# Substitutions in a nanobody against an Acinetobacter TIR domain protein

The target is a Toll/interleukin-1 receptor (TIR) domain-containing protein from Acinetobacter, possibly a single domain of it.

Target sequence: MTEKTKIFISYSHKNENHFLALMAHLNAIAKYNNLEIFTDQIVDIGQDLDETIQNNLKNAHMVVCIVSTDYLNSDYCVRKELEIAVEKQVIDNTKIFPIIAEECIWKRTYFGNIKCAPKDGVPVSKYENIESTYLTIVDQLMNQIERNREVEAEKKKRA

Starting nanobody (VHH): QVQLVESGGGLVQAGGSLRLSCAASGRTDGIYLMGWFRQAQGKEREFVATIRRSDGTLYYTNSVKGRFTISRDDATNTVYLQMNSLKPEDTAIYYCAALVRFRLGGGIPLKFPMYWGQGTQVTVSS

Predicted structure:
């Protein structure tokens, strides 16, 4: 149990419904798949909120972004979470996993330059069943995690 | 449009020191991370050290911790890499890099392009 994958969920609190739908599936499998999940809502009483979030983000192997107009307009999500995630991608190959949750201007932003879930960037809100759509997204996320673990295992063999 | 100009590379004996400089010019207001990468012959380019512009946060790859120090001079938009206790394994082309944030009007990020210098050779003889 020494190789947990640390996942930070970056989202606007105005999109709580999307966050909860994602977490319903992700929490169900986290223990069995050695996942540790962090958000900006996990801060112990008496701890500095910004410092705790930045430390969790600094240690993340993967950053999941729940993208919406509210996300793109959130200075905290953009400046304190997304920009640090891009920095870490350059420094230690942290992976960014964007989920297009709602219709928004994402194609004209950074997210338009990278592959997003669901397929072709069709927003989750446009699917008939949001719960089953997030189940599919969690399956895609797990496939990415397994590929990342394989890459890291190969690097250790060469070291 | 950011231009990066490196200097300070050269040949040095193992155990010696070198200091690399990188001056940034052009549209530098969007730079939020600057630092150094290196590429040894036949290997992929790897991260060495970076400094975040906003708060000075430092990152180092493990193999250089305690031997290399990154620093900056904000007045000149210059970063430095002080390389001490050099080893033959440190032989590589060293590239200055800058991670820039482009924004749409209103602050939404459009792109995070990475700009690179020309590279400067560092050779450590045994």
């Amino acid at each position: 149990m020494t190789e947990k994958t640390k996942i930070f969920i970056s989202y606007s609190h105005k999109n709580e419904n999307h966050f909860l739908a994602l977490m319903a599936h992700l929490n169900a499998i986290a223990k069995y798949n050695n996942l540790e999940i962090f958000t900006d809502q996990i801060v112990d009483i008496g701890q500095d909120l910004d410092e705790t979030i930045q430390n969790n983000l600094k240690n993340a192997h993967m950053v999941v972004c729940i993208v919406s107009t509210d996300y793109l307009n959130s200075d905290y999500c953009v400046r304190k979470e997304l920009e640090i995630a891009v920095e870490k991608q350059v420094i230690d190959n942290t992976k960014i996993f964007p989920i297009i949750a709602e219709e928004c201007i994402w194609k004209r932003t950074y997210f338009g330059n990278i592959k997003c879930a669901p397929k072709d960037g069709v927003p989750v809100s446009k699917y008939e069943n949001i719960e089953s759509t997030y189940l599919t997204i969690v399956d895609q996320l797990m496939n990415q995690i397994e590929r990342n673990r394989e890459v890291e295992a190969e690097k250790k063999k060469r070291a | 449009q950011v231009q990066l100009v490196e200097s300070g590379g050269g040949l040095v004996q193992a155990g010696g020191s070198l200091r690399l400089s990188c001056a940034a010019s052009g549209r530098t207001d969007g730079i939020y991370l600057m630092g150094w990468f290196r590429q040894a012959q036949g290997k992929e380019r790897e991260f060495v050290a970076t400094i975040r512009r906003s708060d000075g946060t430092l990152y180092y790859t493990n193999s250089v911790k305690g031997r290399f120090t990154i620093s900056r001079d904000d007045a000149t938009n210059t970063v430095y890499l002080q390389m001490n206790s050099l080893k033959p394994e440190d032989t590589a082309i060293y590239y200055c890099a800058a991670l820039v944030r482009f924004r749409l009007g209103g602050g939404i990020p459009l792109k995070f392009p990475m700009y690179w210098g020309q590279g400067t050779q560092v050779t450590v003889s045994s």

Numbering is sequential along each chain and follows no antibody scheme. The site is mostly helical. One stretch of the target presents charged Arg79, Glu83 and Glu87 among hydrophobic Val78, Leu82, Val86, Val90 and Ile91, with Leu72, Thr109 and Tyr110 nearby. The nanobody meets it with all three CDR loops and part of its framework.

All structures here are computed, as is every verdict on whether a substitution helps or harms binding; nothing is measured. Each candidate is built from and compared with the incumbent, the best design so far.

## Candidate 1: Phe112Pro

Phe112 in CDR3 rests against target Glu83, Val86 and Tyr110. Replacing it with proline is predicted to destabilize the complex greatly, and the starting design remains the incumbent. The candidate cannot be placed reliably on the target. Proline removes the aromatic ring and restricts the backbone, and either could be responsible.

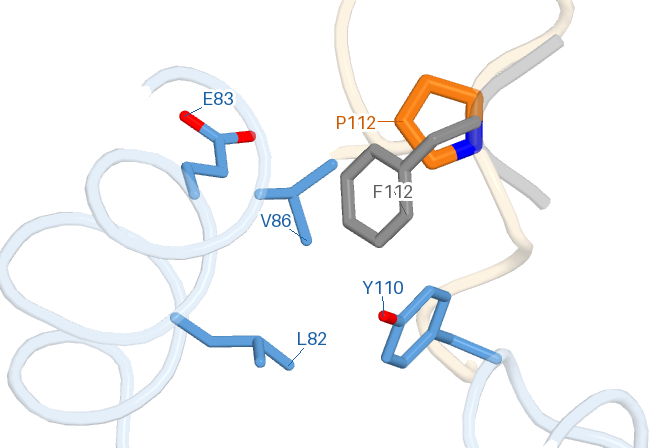
Phe112Pro near target Leu82, Glu83, Val86 and Tyr110, with the old side chain gray, the new one orange and target residues blue. These views use one predicted model apiece and draw its polar contacts as dashes; the text follows the consensus of the predictions, so the two can differ.

## Candidate 2: Pro109Lys

Pro109 in CDR3 touches target Val78, and its backbone hydrogen-bonds to that of target Tyr110. The lysine candidate scores below the incumbent and is dropped. Lys109 keeps neither contact and only grazes target Arg108. Binder Arg103 also loses its salt bridge to target Glu83, and binder Ile108 leaves target Thr109, though new contacts form elsewhere. Proline probably helps shape the loop for backbone pairing.

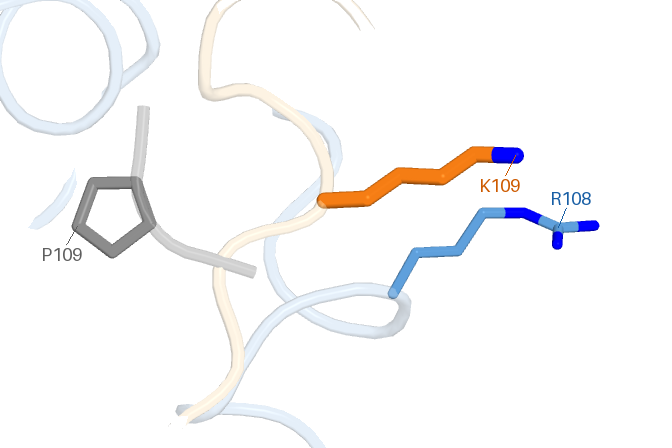
Pro109Lys near target Arg108, with the old binder laid onto the new pose.

## Candidate 3: Leu33Tyr

Leu33 in CDR1 lies against target Glu87 and Ile91. Tyrosine here brings a large predicted loss, so leucine stays. No trustworthy binding arrangement emerges; the longer, rigid side chain may not fit so close to the helix.

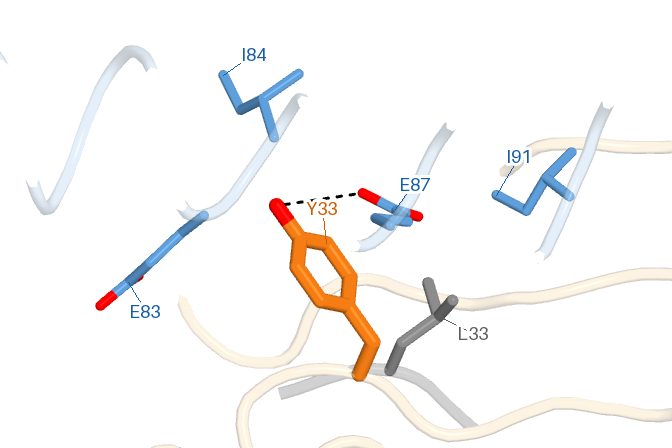
Leu33Tyr with target Glu83, Ile84, Glu87 and Ile91.

## Candidate 4: Leu33Asp and Tyr59Asn

Binder Leu33 and CDR2 residue Tyr59 both contact target Glu87 and Ile91, the tyrosine hydrogen-bonding to the glutamate. With aspartate and asparagine in their places, the candidate is a far poorer predicted binder and is discarded. Its position on the target is uncertain. Aspartate may repel target Glu87, and both substitutions remove hydrophobic surface, but their effects cannot be separated.

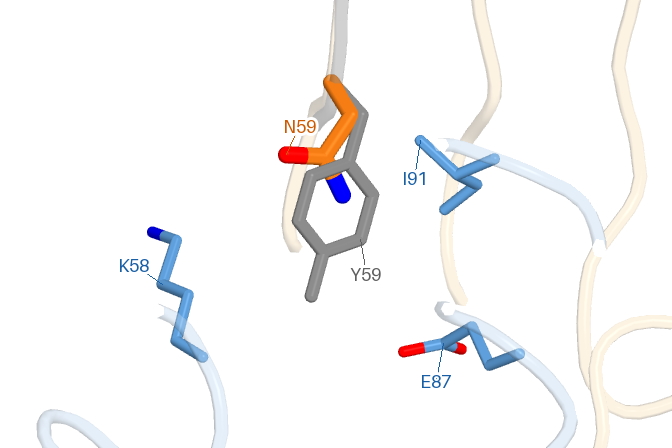
Tyr59Asn with target Lys58, Glu87 and Ile91, the candidate laid onto the earlier design's pose.

## Candidate 5: Thr50Ile and Pro109Thr

Thr50 in CDR2 only brushes target Ile91, while binder Pro109 meets target Val78 and the backbone of Tyr110. The double substitution scores far below the incumbent and is not kept. There is no dependable complex to inspect. A looser CDR3 or crowding by the new isoleucine could each contribute.

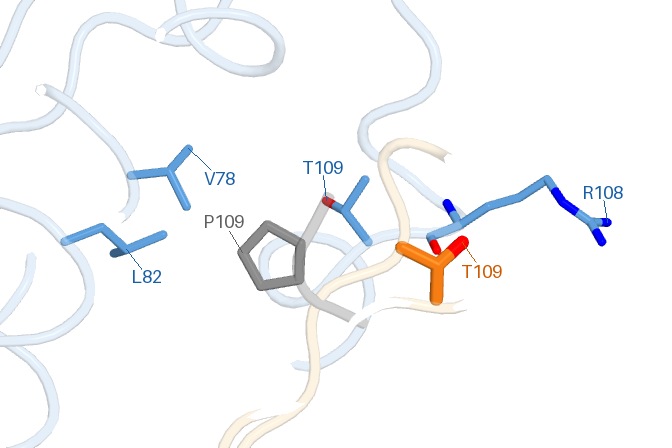
Pro109Thr with target Val78, Leu82, Arg108 and Thr109, the candidate laid onto the earlier design's pose.

## Candidate 6: Phe112Ser

Serine replaces the binder ring that covers target Glu83, Val86 and Tyr110. The result is expected to be a much weaker binder, and Phe112 is retained. The candidate finds no convincing placement. Since serine lacks proline's backbone restriction, the missing ring is the simplest explanation for both losses.

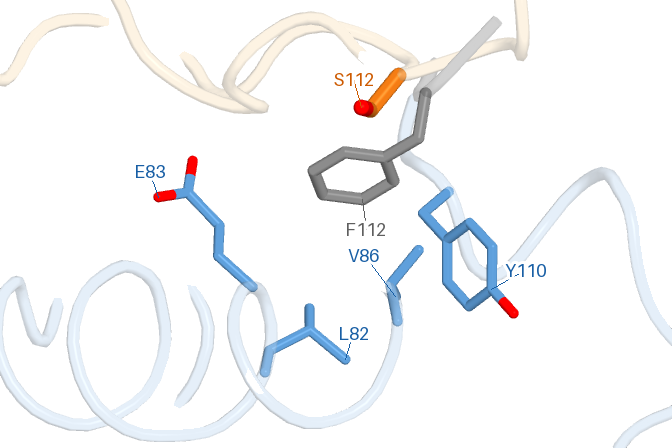
Phe112Ser with target Leu82, Glu83, Val86 and Tyr110.

## Candidate 7: Tyr32Arg

Tyr32 in CDR1 leans on target Glu83 and hydrogen-bonds to its backbone. Arginine is predicted to stabilize the complex, and this candidate becomes the incumbent. Arg32 lies along target Glu83 and Glu87 and forms salt bridges with both. Nearby, binder Leu33, Thr50 and Arg52 gain close contact with target Val90, Ile91 and Glu87, respectively. The glutamates sit one helical turn apart, which likely suits a long, positively charged side chain able to span them.

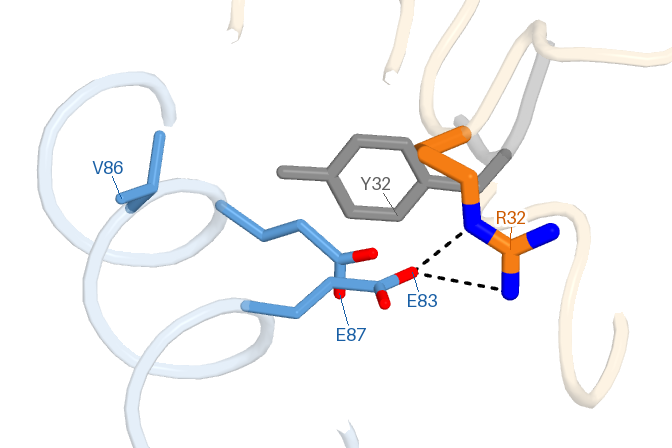
Tyr32Arg with target Glu83, Val86 and Glu87.

## Candidate 8: Leu99Tyr

In the new incumbent, Leu99 of CDR3 nestles against target Val86, Glu87 and Val90. Tyrosine gives a large predicted loss and is rejected. The binding geometry is unresolved, but a bulky ring with a polar tip plausibly fits poorly between the valines.

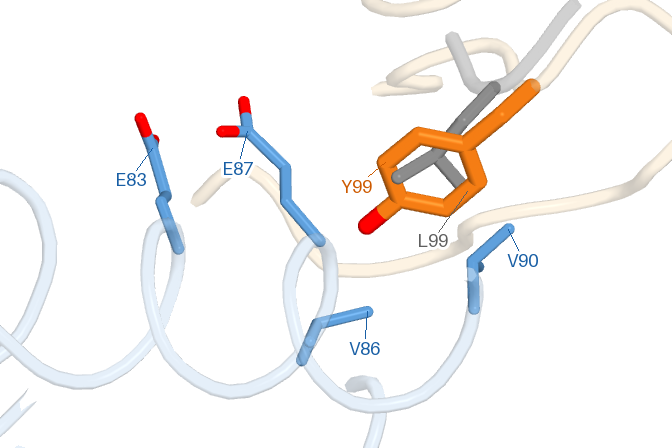
Leu99Tyr with target Glu83, Val86, Glu87 and Val90.

## Candidate 9: Leu33Gly

Binder Leu33 now reaches target Val90 as well as Glu87 and Ile91. Removing its side chain makes a far poorer predicted binder, so the incumbent stands. No reliable contacts can be assigned. Glycine probably leaves a gap and loosens CDR1; together with the tyrosine result, this suggests a need for a medium-sized hydrophobic residue.

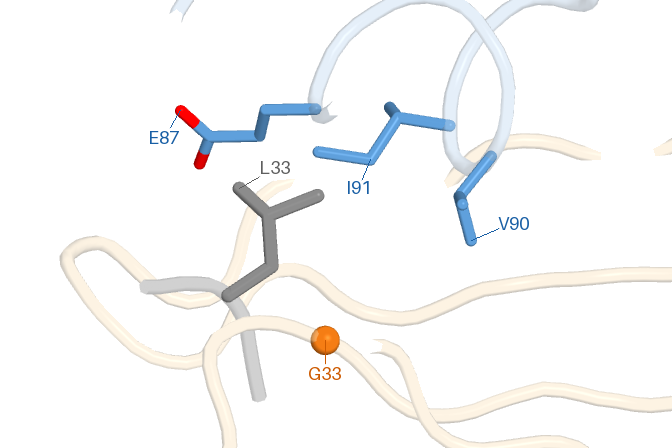
Leu33Gly with target Glu87, Val90 and Ile91.

## Candidate 10: Leu99Phe

Phenylalanine takes the place of binder Leu99 against target Val86, Glu87 and Val90. It is predicted to destabilize the complex severely, and leucine is kept. The nanobody cannot be positioned with confidence. Phenylalanine has no hydroxyl, so ring size or shape is the likelier problem for both aromatic residues.

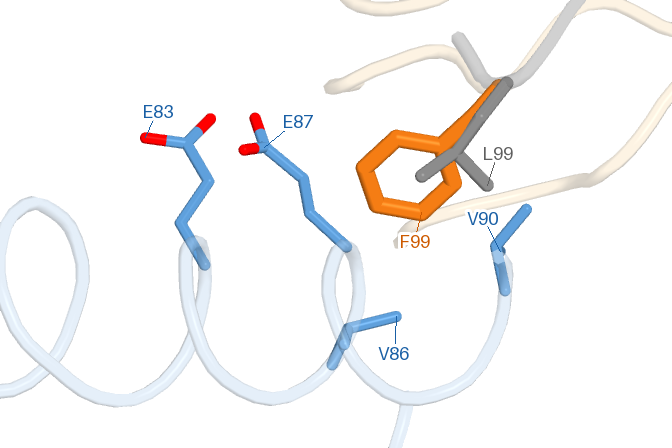
Leu99Phe with target Glu83, Val86, Glu87 and Val90.

## Candidate 11: Arg101His and Arg103Tyr

Both CDR3 arginines sit near the like charge of target Arg79, and binder Arg101 also touches and forms a salt bridge with target Glu83. The pair of substitutions yields a predicted gain and joins Arg32 in the incumbent.

His101 still touches target Glu83, without the salt bridge. Tyr103 lies against target Arg79 and hydrogen-bonds to it and to Glu83. Binder Pro109 adds contacts with target Leu72 and Leu82. In exchange, binder Arg32 comes near target Arg79, and some packing by binder residues 32, 33 and 50 is lost. Reduced repulsion in CDR3 and the tyrosine's hydrogen bonds probably outweigh these costs, though neither substitution can be credited alone.

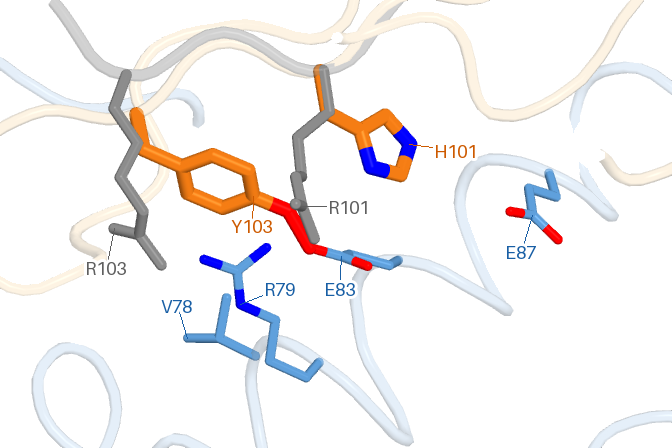
Arg103Tyr and Arg101His with target Val78, Arg79, Glu83 and Glu87.

## Candidate 12: Tyr103Asp and Gly107Asn

Binder Tyr103 links target Arg79 and Glu83, while Gly107, also in CDR3, skims target Val78 and Arg79. The candidate with aspartate and asparagine is expected to be a weaker binder and is set aside. Asp103 holds no consistent contact, whereas Asn107 touches target Asp75 and hydrogen-bonds to Arg79. Losing the tyrosine may cost more than the asparagine adds, and target Glu83 may repel the aspartate, but neither substitution is tested separately.

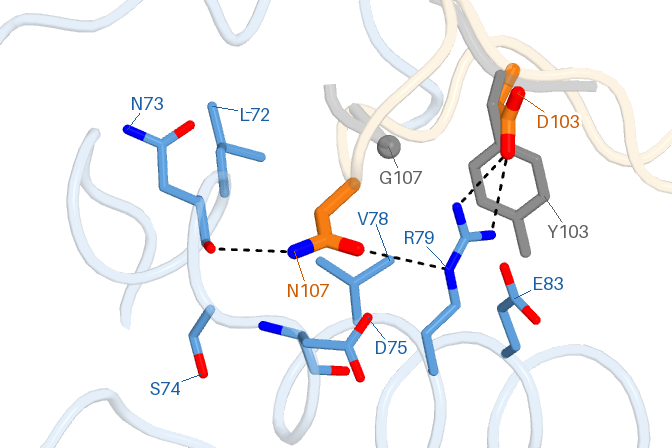
Gly107Asn and Tyr103Asp with target residues including Asp75, Val78, Arg79 and Glu83.

## Candidate 13: Leu99Ser and Phe112Val

Binder Leu99 covers target Val86, Glu87 and Val90, and binder Phe112 now sits against target Leu82, Val86 and Tyr110. With both shortened, the candidate scores far below the incumbent, which is retained. No credible arrangement is found. Stripping hydrophobic contact from around target Val86 is a likely cause, with each substitution's share unknown.

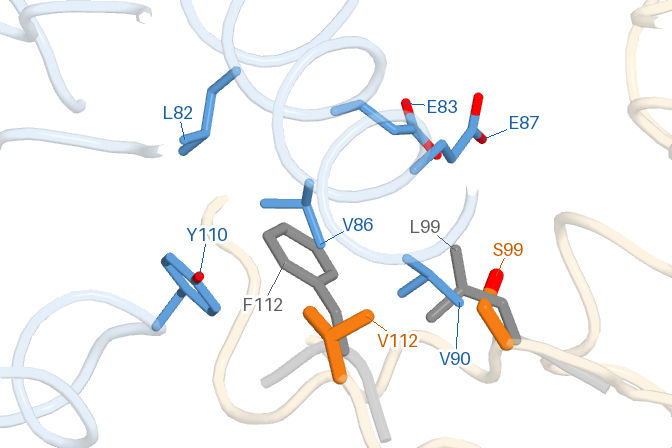
Phe112Val and Leu99Ser with target Leu82, Glu83, Val86, Glu87, Val90 and Tyr110.

## Candidate 14: His101Leu

Binder His101 rests on target Glu83. Leucine makes a better predicted binder and is carried forward. Leu101 touches the same glutamate, and the differences appear elsewhere: binder Arg32 recovers salt bridges to target Glu83 and Glu87 and is no longer close to target Arg79, while binder Thr50 regains target Ile91. Leucine may suit the glutamate's nonpolar stem while letting binder Arg32 settle between the acidic groups.

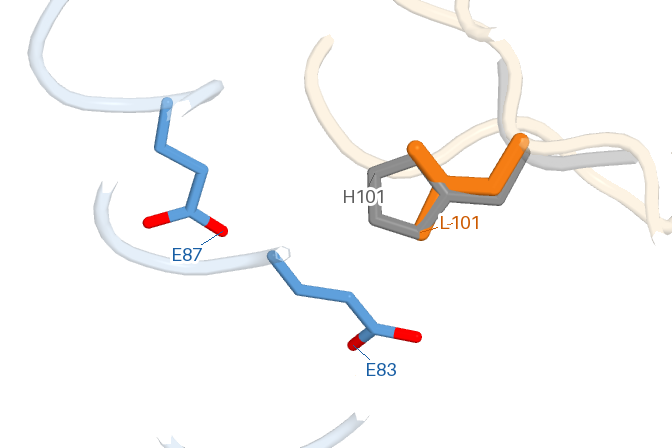
His101Leu with target Glu83 and Glu87.

## Candidate 15: Leu99Phe

This substitution recurs in a binder now carrying Leu101 and Tyr103, where Leu99 still contacts target Val86, Glu87 and Val90. The predicted loss is large, and the incumbent is unchanged. This time the complex can be modelled, and Phe99 touches the same residues as leucine. The contacts do not explain the loss, though a strained fit would agree with the earlier aromatic candidates at this position.

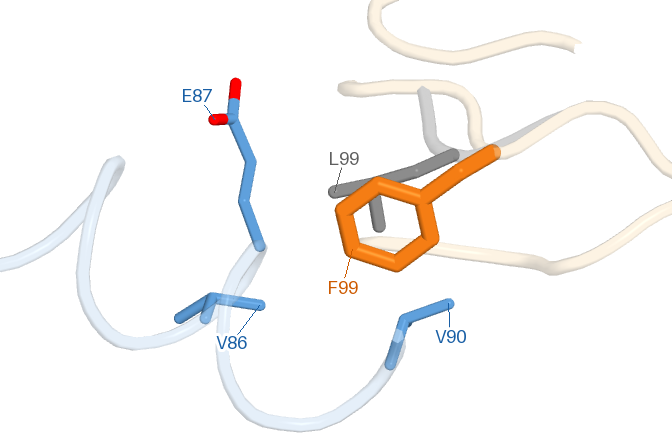
Leu99Phe with target Val86, Glu87 and Val90.

## The final design

The best design is candidate 14, which differs from the start by Tyr32Arg, Arg101Leu and Arg103Tyr. It is a far better predicted binder than the starting nanobody, and its interface is modelled with confidence.

Final sequence: QVQLVESGGGLVQAGGSLRLSCAASGRTDGIRLMGWFRQAQGKEREFVATIRRSDGTLYYTNSVKGRFTISRDDATNTVYLQMNSLKPEDTAIYYCAALVLFYLGGGIPLKFPMYWGQGTQVTVSS

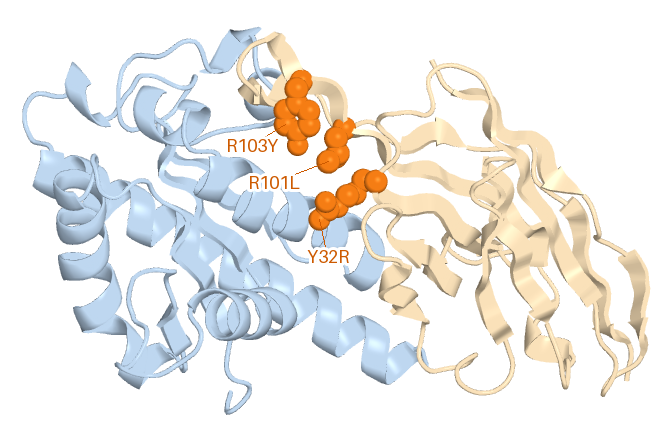
The whole final complex, with the target pale blue, the binder pale orange and side chains that differ from the start as orange spheres.

## What this target wants from a binder

The predictions favor a closely fitted hydrophobic core: binder Leu33 against target Ile91, Leu99 against target Val86 and Val90, and Phe112 against target Leu82, Val86 and Tyr110. They also favor binder Pro109, whose backbone pairs with target Tyr110. Binder Phe37, Phe47, Arg52, Ile108, Leu110 and Met114 contact the target too, but their importance is untested.

At the charged patch, the predictions favor arginine at binder position 32, within reach of target Glu83 and Glu87. Closer to target Arg79 they favor neutral residues, with leucine at binder position 101 and a hydrogen-bonding tyrosine at 103.

They argue against tyrosine or glycine at binder position 33, aromatic rings at 99, lysine at 109 and loss of the ring at 112. Charged side chains at 101 and 103 also look less suitable, although that evidence comes only from paired substitutions.